The target is an endonuclease from Christiangramia.

Target sequence: MEEEKWEPVKGYEALYEISNIGRVKRLERTFTCSRGIIYHLKEKILSSKPNKTSGYVTVNLSKDGIKTNHSVHRLVAELFVDNPHNNNVVNHKDENRSNNTAENLEWVTHGENIAYNGAFQKGREKVKKKVYQFSLDGALINTYSYAGAVAKDGFTPNAVTQVCLGNKKSHKGYFWKYELINP

Starting minibinder sequence: MKKFYNENGELVFELTISDDGLTVPEVVEKFIEYIEENPEEFEDVETLTVFVYDEGDDDDPDEVIITLPKKKR

Co-folded model of the target and the binder:
Amino acid sequence: MEEEKWEPVKGYEALYEISNIGRVKRLERTFTCSRGIIYHLKEKILSSKPNKTSGYVTVNLSKDGIKTNHSVHRLVAELFVDNPHNNNVVNHKDENRSNNTAENLEWVTHGENIAYNGAFQKGREKVKKKVYQFSLDGALINTYSYAGAVAKDGFTPNAVTQVCLGNKKSHKGYFWKYELINP
Amino acid sequence: MKKFYNENGELVFELTISDDGLTVPEVVEKFIEYIEENPEEFEDVETLTVFVYDEGDDDDPDEVIITLPKKKR
């Protein structure tokens, strides 16, 4: 297990540091206000929570009064992960987007990232899945290019999807499968 | 909403307007304006430590040490 190492975030020198395990630190600063009042803002390890939409851990960094959102995995990789081929995408080796330890990160091409993390697999499964309609006797009745297409014949797409997923036994007197294998 | 607590855990200031666009220094300076407007509450205080909490994030405050100027003699 590697000891935690800290480096200045590029473009935020003297303001923020990033560690090789994915923690972001706001460095302490001293401010002088009007009338001789001085305040000292103590350093702080910033709270990092996954973005609800993307699942990536992000952090807001402030410089010159401007907040900018940054992805923690990219900050770690830029400082702690070799990039000999000058690739533009950072991949999580264990497919856990909250594990931003440098050893879990690698620079990849866009195509490699999709294949590695299963993101392409997930997208393929959501975009278009053929749906096969079987009689209760097991005979193939019809093939639809996707679940929504069943609506033209009076079937409910969501109900068909639930049968295909195994959450329902049948819909409107038919079996529905994502595969051309009759039970 | 930001809440300011002293070292004894007592609430000493609350910023009740929307603060989505305010930086931590801007929030602290609102408290400093309050200090300047209420000098009696801070008489004999040379240094004040406050912990500034975000709404819904009570476990990770910003710690701020404020040094007030001494009166001339």
């Amino acid at each position: 297990m590697e000891e935690e190492k800290w480096e200045p975030v590029k473009g935020y020198e003297a303001l923020y540091e990033i560690s090789n395990i994915g923690r972001v630190k706001r460095l302490e600063r001293t401010f002088t206000c009007s009338r001789g009042i001085i305040y000292h803002l103590k350093e702080k390890i910033l709270s990092s929570k996954p973005n609800k939409t993307s699942g990536y851990v992000t952090v807001n960094l402030s410089k010159d009064g401007i907040k900018t959102n940054h992805s923690v995995h990219r900050l770690v990789a830029e400082l702690f992960v070799d990039n000999p081929h000058n690739n533009n995408v950072v991949n999580h080796k264990d497919e856990n987007r909250s594990n931003n330890t440098a050893e879990n990160l690698e620079w990849v091409t866009h195509g490699e990232n999709i294949a590695y993390n299963g993101a392409f697999q997930k997208g393929r499964e959501k975009v278009k899945k053929k749906v096969y309609q079987f009689s209760l006797d097991g005979a193939l009745i019809n093939t639809y290019s996707y679940a929504g297409a069943v609506a033209k014949d009076g079937f409910t797409p969501n109900a068909v999807t639930q049968v295909c997923l195994g959450n329902k036994k049948s819909h409107k007197g038919y079996f529905w499968k994502y595969e051309l294998i009759n039970p | 909403m930001k809440k300011f607590y002293n070292e004894n855990g007592e609430l000493v200031f609350e910023l009740t307007i929307s603060d989505d666009g305010l930086t931590v220094p801007e929030v602290v300076e609102k408290f400093i304006e309050y200090i300047e407007e209420n000098p009696e509450e801070f008489e004999d205080v040379e240094t004040l430590t406050v912990f500034v909490y975000d709404e819904g994030d009570d476990d990770d405050p910003d710690e701020v040490i404020i040094t007030l100027p001494k009166k001339k003699r």

Every structure and outcome described here is a computed prediction, and none has been measured in an experiment.

Does V24P/V64T leave the binder's hold on the target intact? No, it is predicted to impair binding. Position 24, in the binder's helix, still touches target L41, and position 64, on its fourth strand, still touches target Y39, so the contacts leave the loss unexplained. Proline can strain a helix and threonine puts a hydroxyl where valine was nonpolar, so either could be responsible. The starting design remains the parent, the best design so far and the one the next mutations are made on.

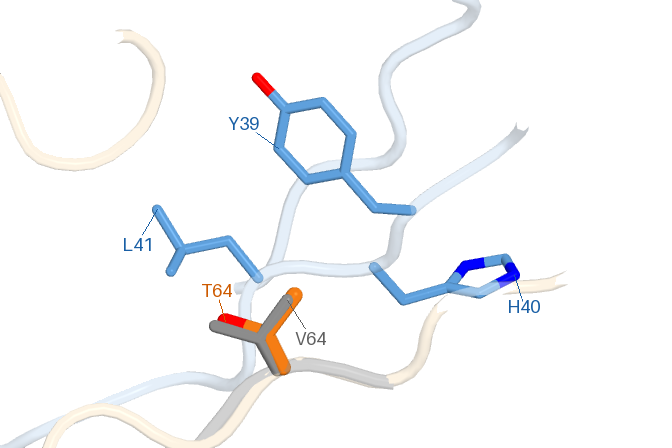
V64T beside target Y39, H40 and L41, with the old side chain in gray, the new one in orange and target residues in blue. Here and below, any dashes link polar atoms that lie close in one sampled model; a bond that most other predictions lack is treated as absent in the text.

Is V64Y/L68I tolerated without loss of affinity? No, predicted affinity falls sharply. In the parent, binder V64 rests against target Y39 and the loop residue L68 against target I37. The variant cannot be placed reliably on the target, so its contacts are unknown. Tyrosine is much the larger change, and crowding is a plausible cause.

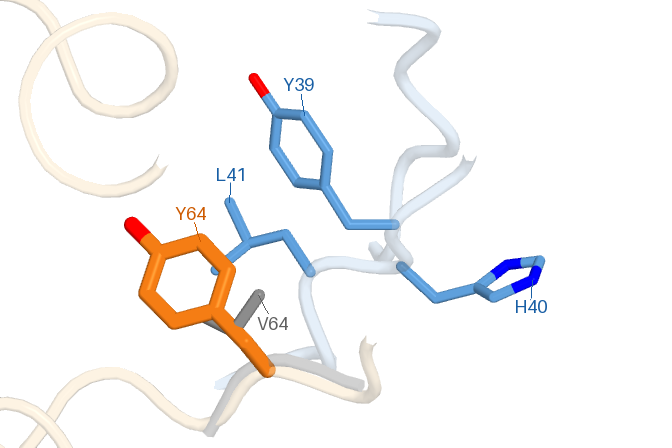
V64Y with target Y39, H40 and L41.

So if we introduce D54F/I65T, does binding go down? No, it is predicted to go up. Binder position 54, on the third strand, has no lasting target contact as either residue. T65 gives up isoleucine's side-chain contact with target H40 but keeps the backbone hydrogen bond that pairs the strands. Elsewhere, binder D59 gains contacts with target K44 and S47, while the helix loses some with target L41 and I37. The benefit may be indirect and cannot be assigned to either mutation. This variant becomes the parent.

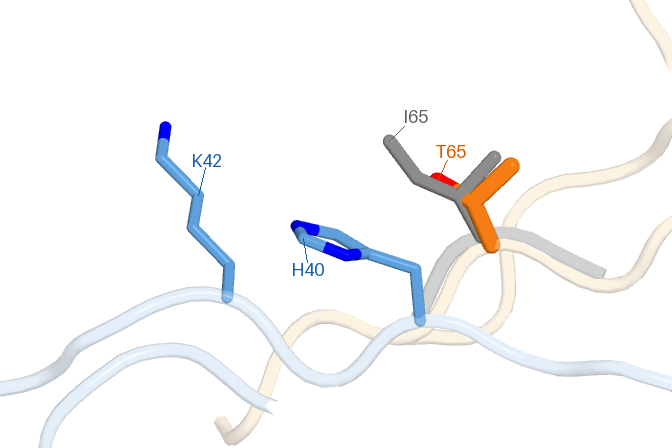
I65T beside target H40 and K42.

Would E29K/V64Q make a stronger or a weaker candidate? Weaker, the prediction suggests. In the binder's helix, E29 only grazed target C33 and S34, whereas K29 lies against target F31. Q64 stays on target Y39 and adds a hydrogen bond to it. However, the binder shifts, and its P25 and E36 lose their respective contacts with target F31 and R35. A new hydrogen bond need not mean a better interface.

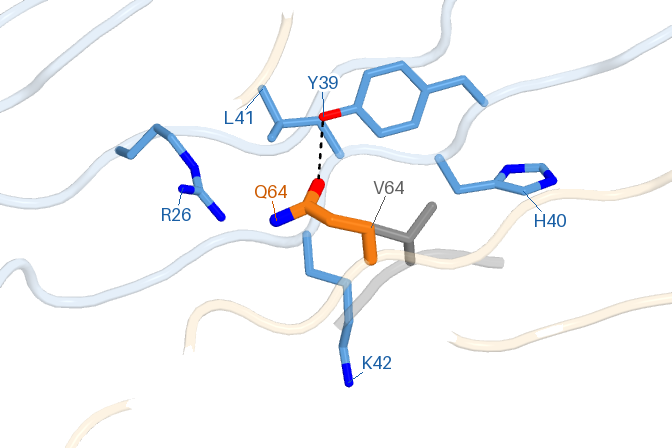
V64Q among target R26, Y39, H40, L41 and K42.

What would you expect if V52I/D60N were applied to the binder? Expect stronger binding, probably. Position 52, on the third strand, makes no consistent target contact before or after. In the binder's loop, D60 had a backbone hydrogen bond to target K44. N60 keeps it, lies against that lysine, and adds hydrogen bonds to target S47 and the backbone of I45. Unlike aspartate, asparagine can donate side-chain hydrogen bonds, which may suit this spot. Binder D57 also engages target K44 and S47 as binder D59 lets go. Both mutations are carried forward.

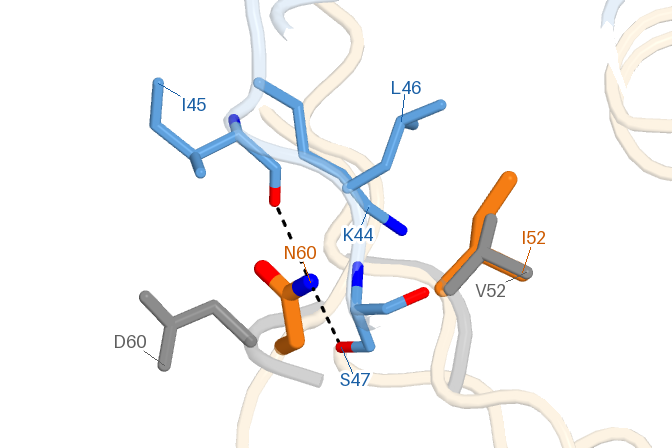
D60N and V52I, shown with target K44, I45, L46 and S47.

Does V28W/V64F leave binding intact? No, it severely impairs predicted binding. Both binder valines sat against target Y39, one from the helix and one from the strand. W28 stays there, but F64 reaches to target F31 and L41 instead, and the helix loses contacts with target F31, S34 and R35. The added bulk may be prying the helix away.

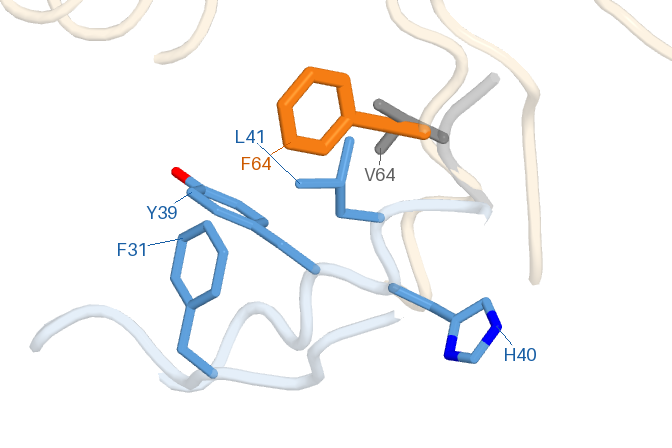
V64F among target F31, Y39, H40 and L41.

Is E33D/E36D tolerated without loss of affinity? Yes, with predicted affinity about the same. Both helix positions keep their salt bridges to target R35, whose long, flexible side chain can presumably meet the shorter acids. Binder D57 loses its bridge to target K44 at no evident cost. With nothing gained, the parent stays.

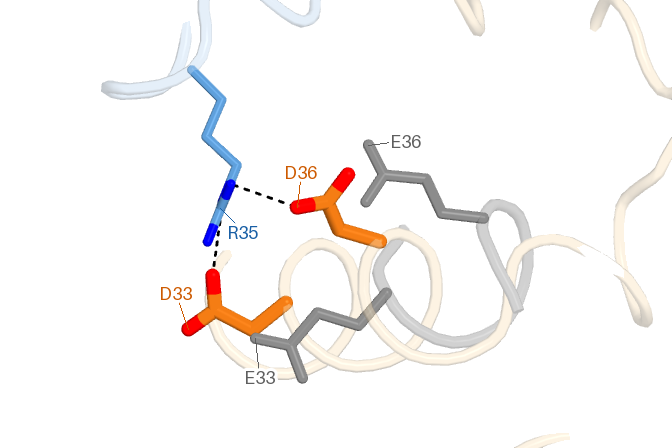
E33D and E36D beside target R35.

If we introduce P61Y/V64D, does binding go down? Yes, it is predicted to drop steeply, and the model finds no trustworthy placement for the binder. Its loop residue P61 had only brushed target K44, while V64 lay against target Y39. Putting a charge into that nonpolar contact is probably costly, though losing the proline could also loosen the loop.

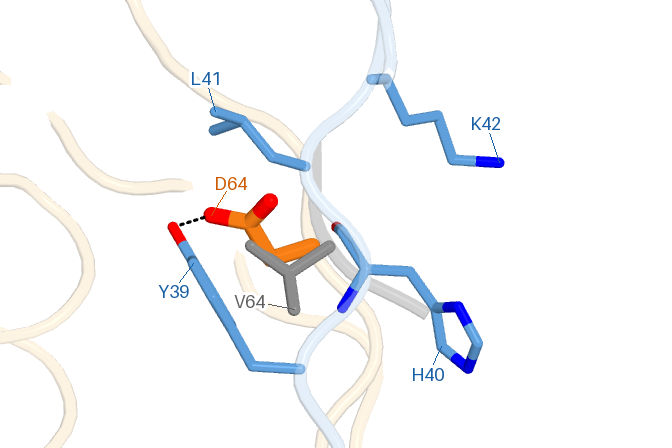
V64D with target Y39, H40, L41 and K42.

Would E29D/E63L be a stronger or a weaker candidate? Weaker, as modelled. In this parent, binder E29 hydrogen-bonds to target S34, but the shorter D29 merely skims target C33 and Y39. On the fourth strand, L63 preserves the backbone pairing and side-chain contact with target K42, yet cannot form glutamate's salt bridge. Either lost polar interaction could matter.

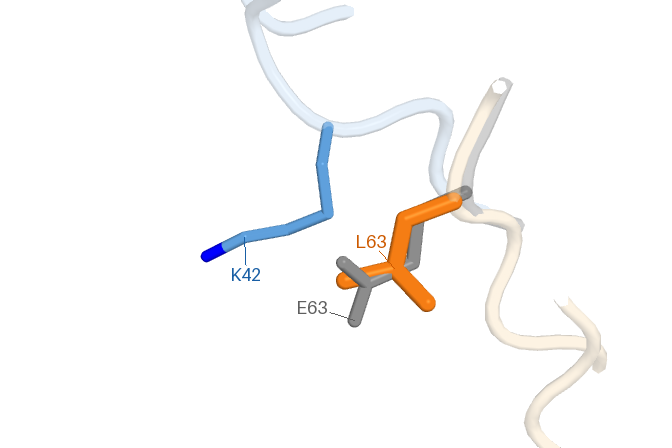
E63L beside target K42.

What would you expect from E63V/I66N? Weaker binding is likely. Binder V63 also pairs with target K42 without a salt bridge. N66 still touches target Y39, but offers the ring a polar amide in place of isoleucine's hydrocarbon. The neighboring binder T67 loses its backbone bond to target I38, suggesting that the end of the paired strand loosens.

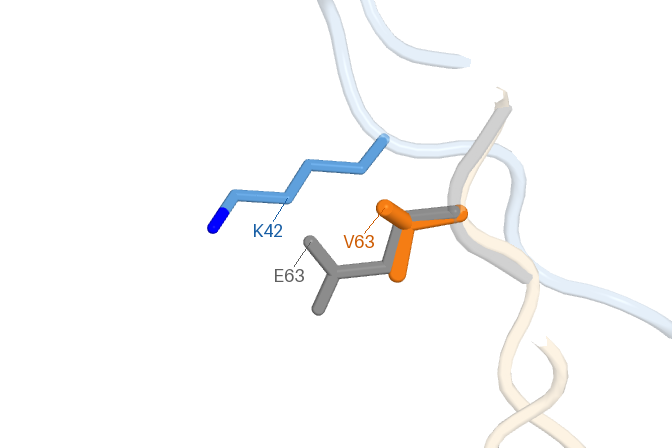
E63V beside target K42.

Does E29K/E33V leave binding intact? Yes, predicted binding is essentially untouched. Binder position 29 loses its hydrogen bonds to target S34, position 33 loses its salt bridge to target R35, and neither keeps a regular contact. Binder E36 switches from target R35 to S34 and I37. These polar helix contacts therefore look replaceable, which casts suspicion on V64Q and E63L in the earlier variants that changed E29. The parent is retained.

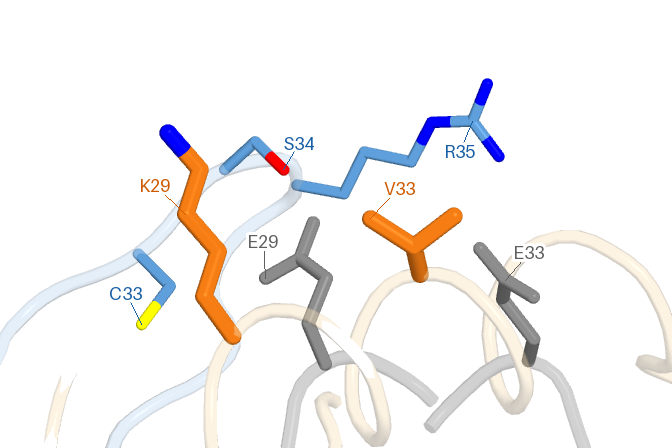
E29K and E33V near target C33, S34 and R35.

Is D57E/D62H tolerated without loss of affinity? Yes, and predicted affinity even improves. Binder D57 contacted target K44 and S47. The longer E57 instead forms a salt bridge with target K67 and a hydrogen bond with the target's N60. On the fourth strand, D62 formed salt bridges with target R26 and K44, whereas H62 hydrogen-bonds to R26 and lies against both R26 and L41.

The binder's own N60 rearranges too, bonding to target R26 and the backbone of S47 and touching L46. Histidine's polar ring may suit a patch that is part charged and part nonpolar, although the two mutations share the credit. This variant is the new parent.

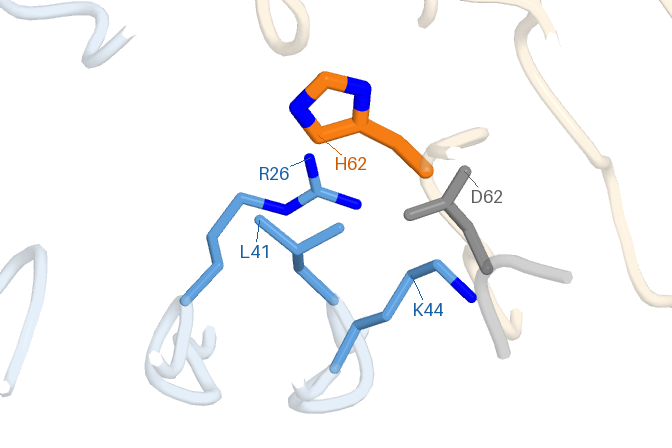
D62H among target R26, L41 and K44.

So if we introduce H62E/E63L, does binding go down? Yes, the prediction is that it drops. Binder E62 restores salt bridges to target R26 and K44 and still touches L41, but L63 forfeits the bridge to target K42. Binder E57 also leaves target K67 and N60 for K44. The restored bridges apparently do not make up for these changes.

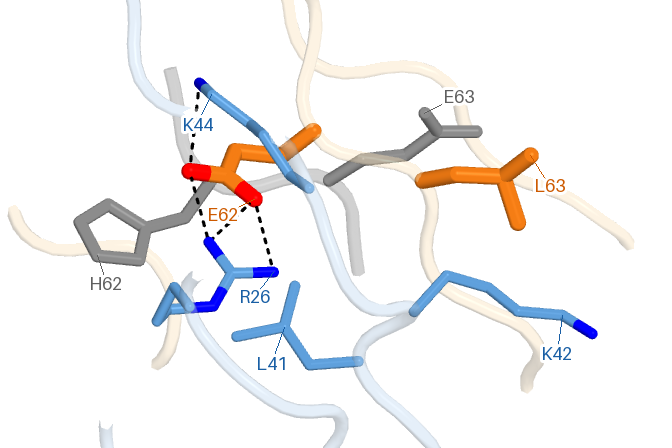
H62E and E63L with target R26, L41, K42 and K44.

Would E36D/T65V be a stronger or a weaker candidate? Neither, as it seems equivalent in the model. Binder D36 keeps the salt bridge to target R35. V65, similar in shape to threonine, keeps the backbone bond to target H40 and adds a contact with K42. The threonine hydroxyl thus appears dispensable, and the parent is unchanged.

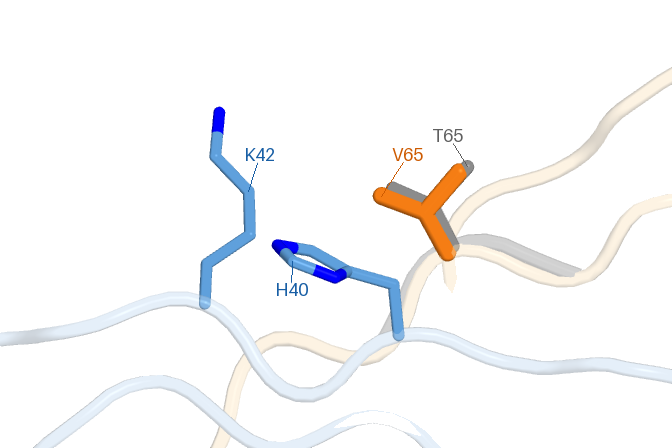
T65V beside target H40 and K42.

What would you expect if E29Y/V64I were applied? Expect much weaker binding, in all likelihood. Binder Y29 loses glutamate's bonds to target S34 and R35 and only glances off C33 and Y39. I64 touches target L41 as well as Y39, but binder I66 loses its contact with Y39. Even one extra carbon at 64 may disturb the fit, though the bulky tyrosine could equally be to blame.

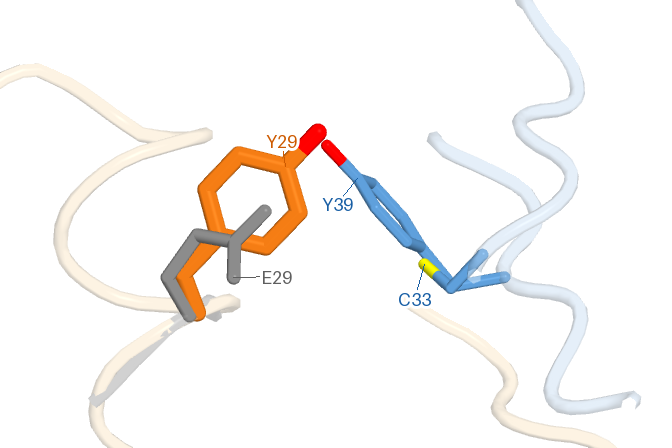
E29Y near target C33 and Y39, with the parent laid onto the variant's pose.

Does N60D/H62D leave binding intact? No, returning these binder positions to their starting residues impairs predicted binding. D60 exchanges asparagine's network around target R26, L46 and S47 for a backbone bond to K44. D62 forms salt bridges with target R26 and K44 but loses L41, and binder E57 releases target K67. Although this part of the target is basic, more acids are not automatically better, perhaps because they repel one another in an already acidic loop.

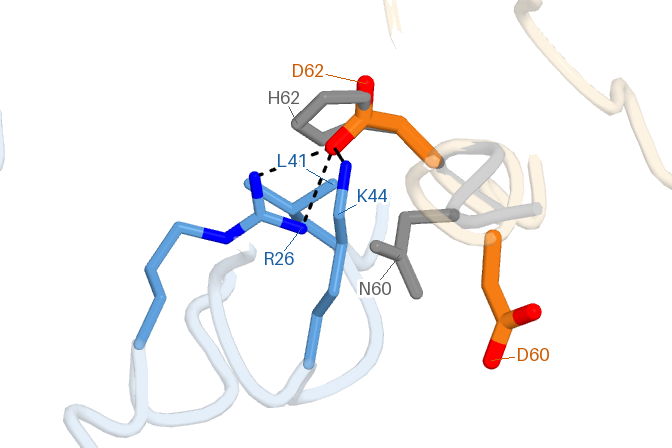
N60D and H62D with target R26, L41 and K44, the parent overlaid on the variant's pose.

Is E63Q/T65Y tolerated without loss of affinity? No, the predicted loss is large. Both binder positions keep their backbone pairing, and Y65 adds contact with target K42, but neutral Q63 has no salt bridge to that lysine. Further off, binder E57 and N60 lose their respective bonds to target K67 and R26. The missing charge and the added bulk may both contribute.

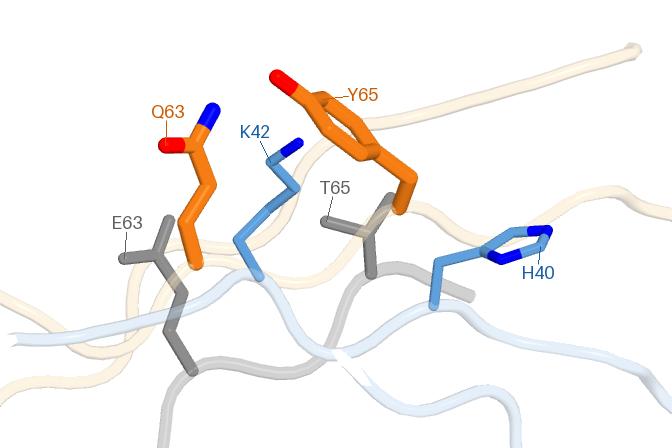
E63Q and T65Y beside target H40 and K42.

If we introduce V28N/D59H, does binding go down? Yes, it is predicted to fall a long way, and the binder's position becomes too uncertain to read contacts from. In the parent, V28 lies against target Y39 and D59 forms a salt bridge with target K49. The variant makes the first position polar and removes the acid from the second, so either could account for the fall.

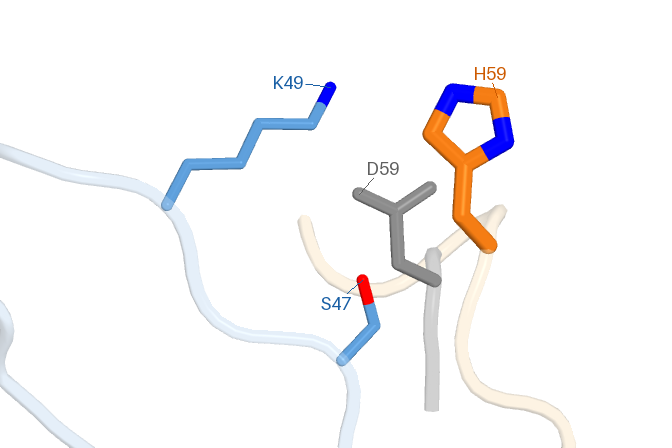
D59H near target S47 and K49, with the variant laid onto the parent's pose.

The best design overall is the D57E/D62H variant, which carries V52I/D54F/D57E/D60N/D62H/I65T relative to the start. It is predicted to bind far better than the starting design, and its interface is modelled with confidence.

Final sequence: MKKFYNENGELVFELTISDDGLTVPEVVEKFIEYIEENPEEFEDVETLTVFIYFEGEDDNPHEVTITLPKKKR

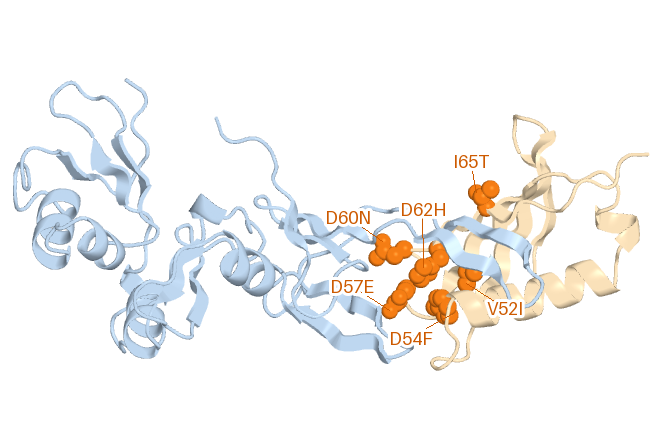
The final complex, with the target in pale blue, the binder in pale orange and side chains that differ from the start as orange spheres.

The predictions favor a binder that pairs a strand with target H40 and K42, through the backbone at positions 63 and 65, and sets compact nonpolar residues against target Y39: V28, V64 and I66. Binder P25 and I32 extend that surface to target F31, C33 and I37. Every variant that replaced V64 fared worse, as did every one that removed E63 and its salt bridge to target K42, though each carried a second mutation.

Along the target's basic patch, the predictions favor a mix of acidic and neutral polar residues: binder E57 toward target K67, D59 toward K49, N60 against K44, L46 and S47, and H62 against R26 and L41. A small branched residue serves at binder position 65, and the helix acids facing target S34 and R35 appear adaptable. The changes to avoid are added bulk or polarity around target Y39, loss of the acid at binder position 63, and crowding more acids in at 60 and 62.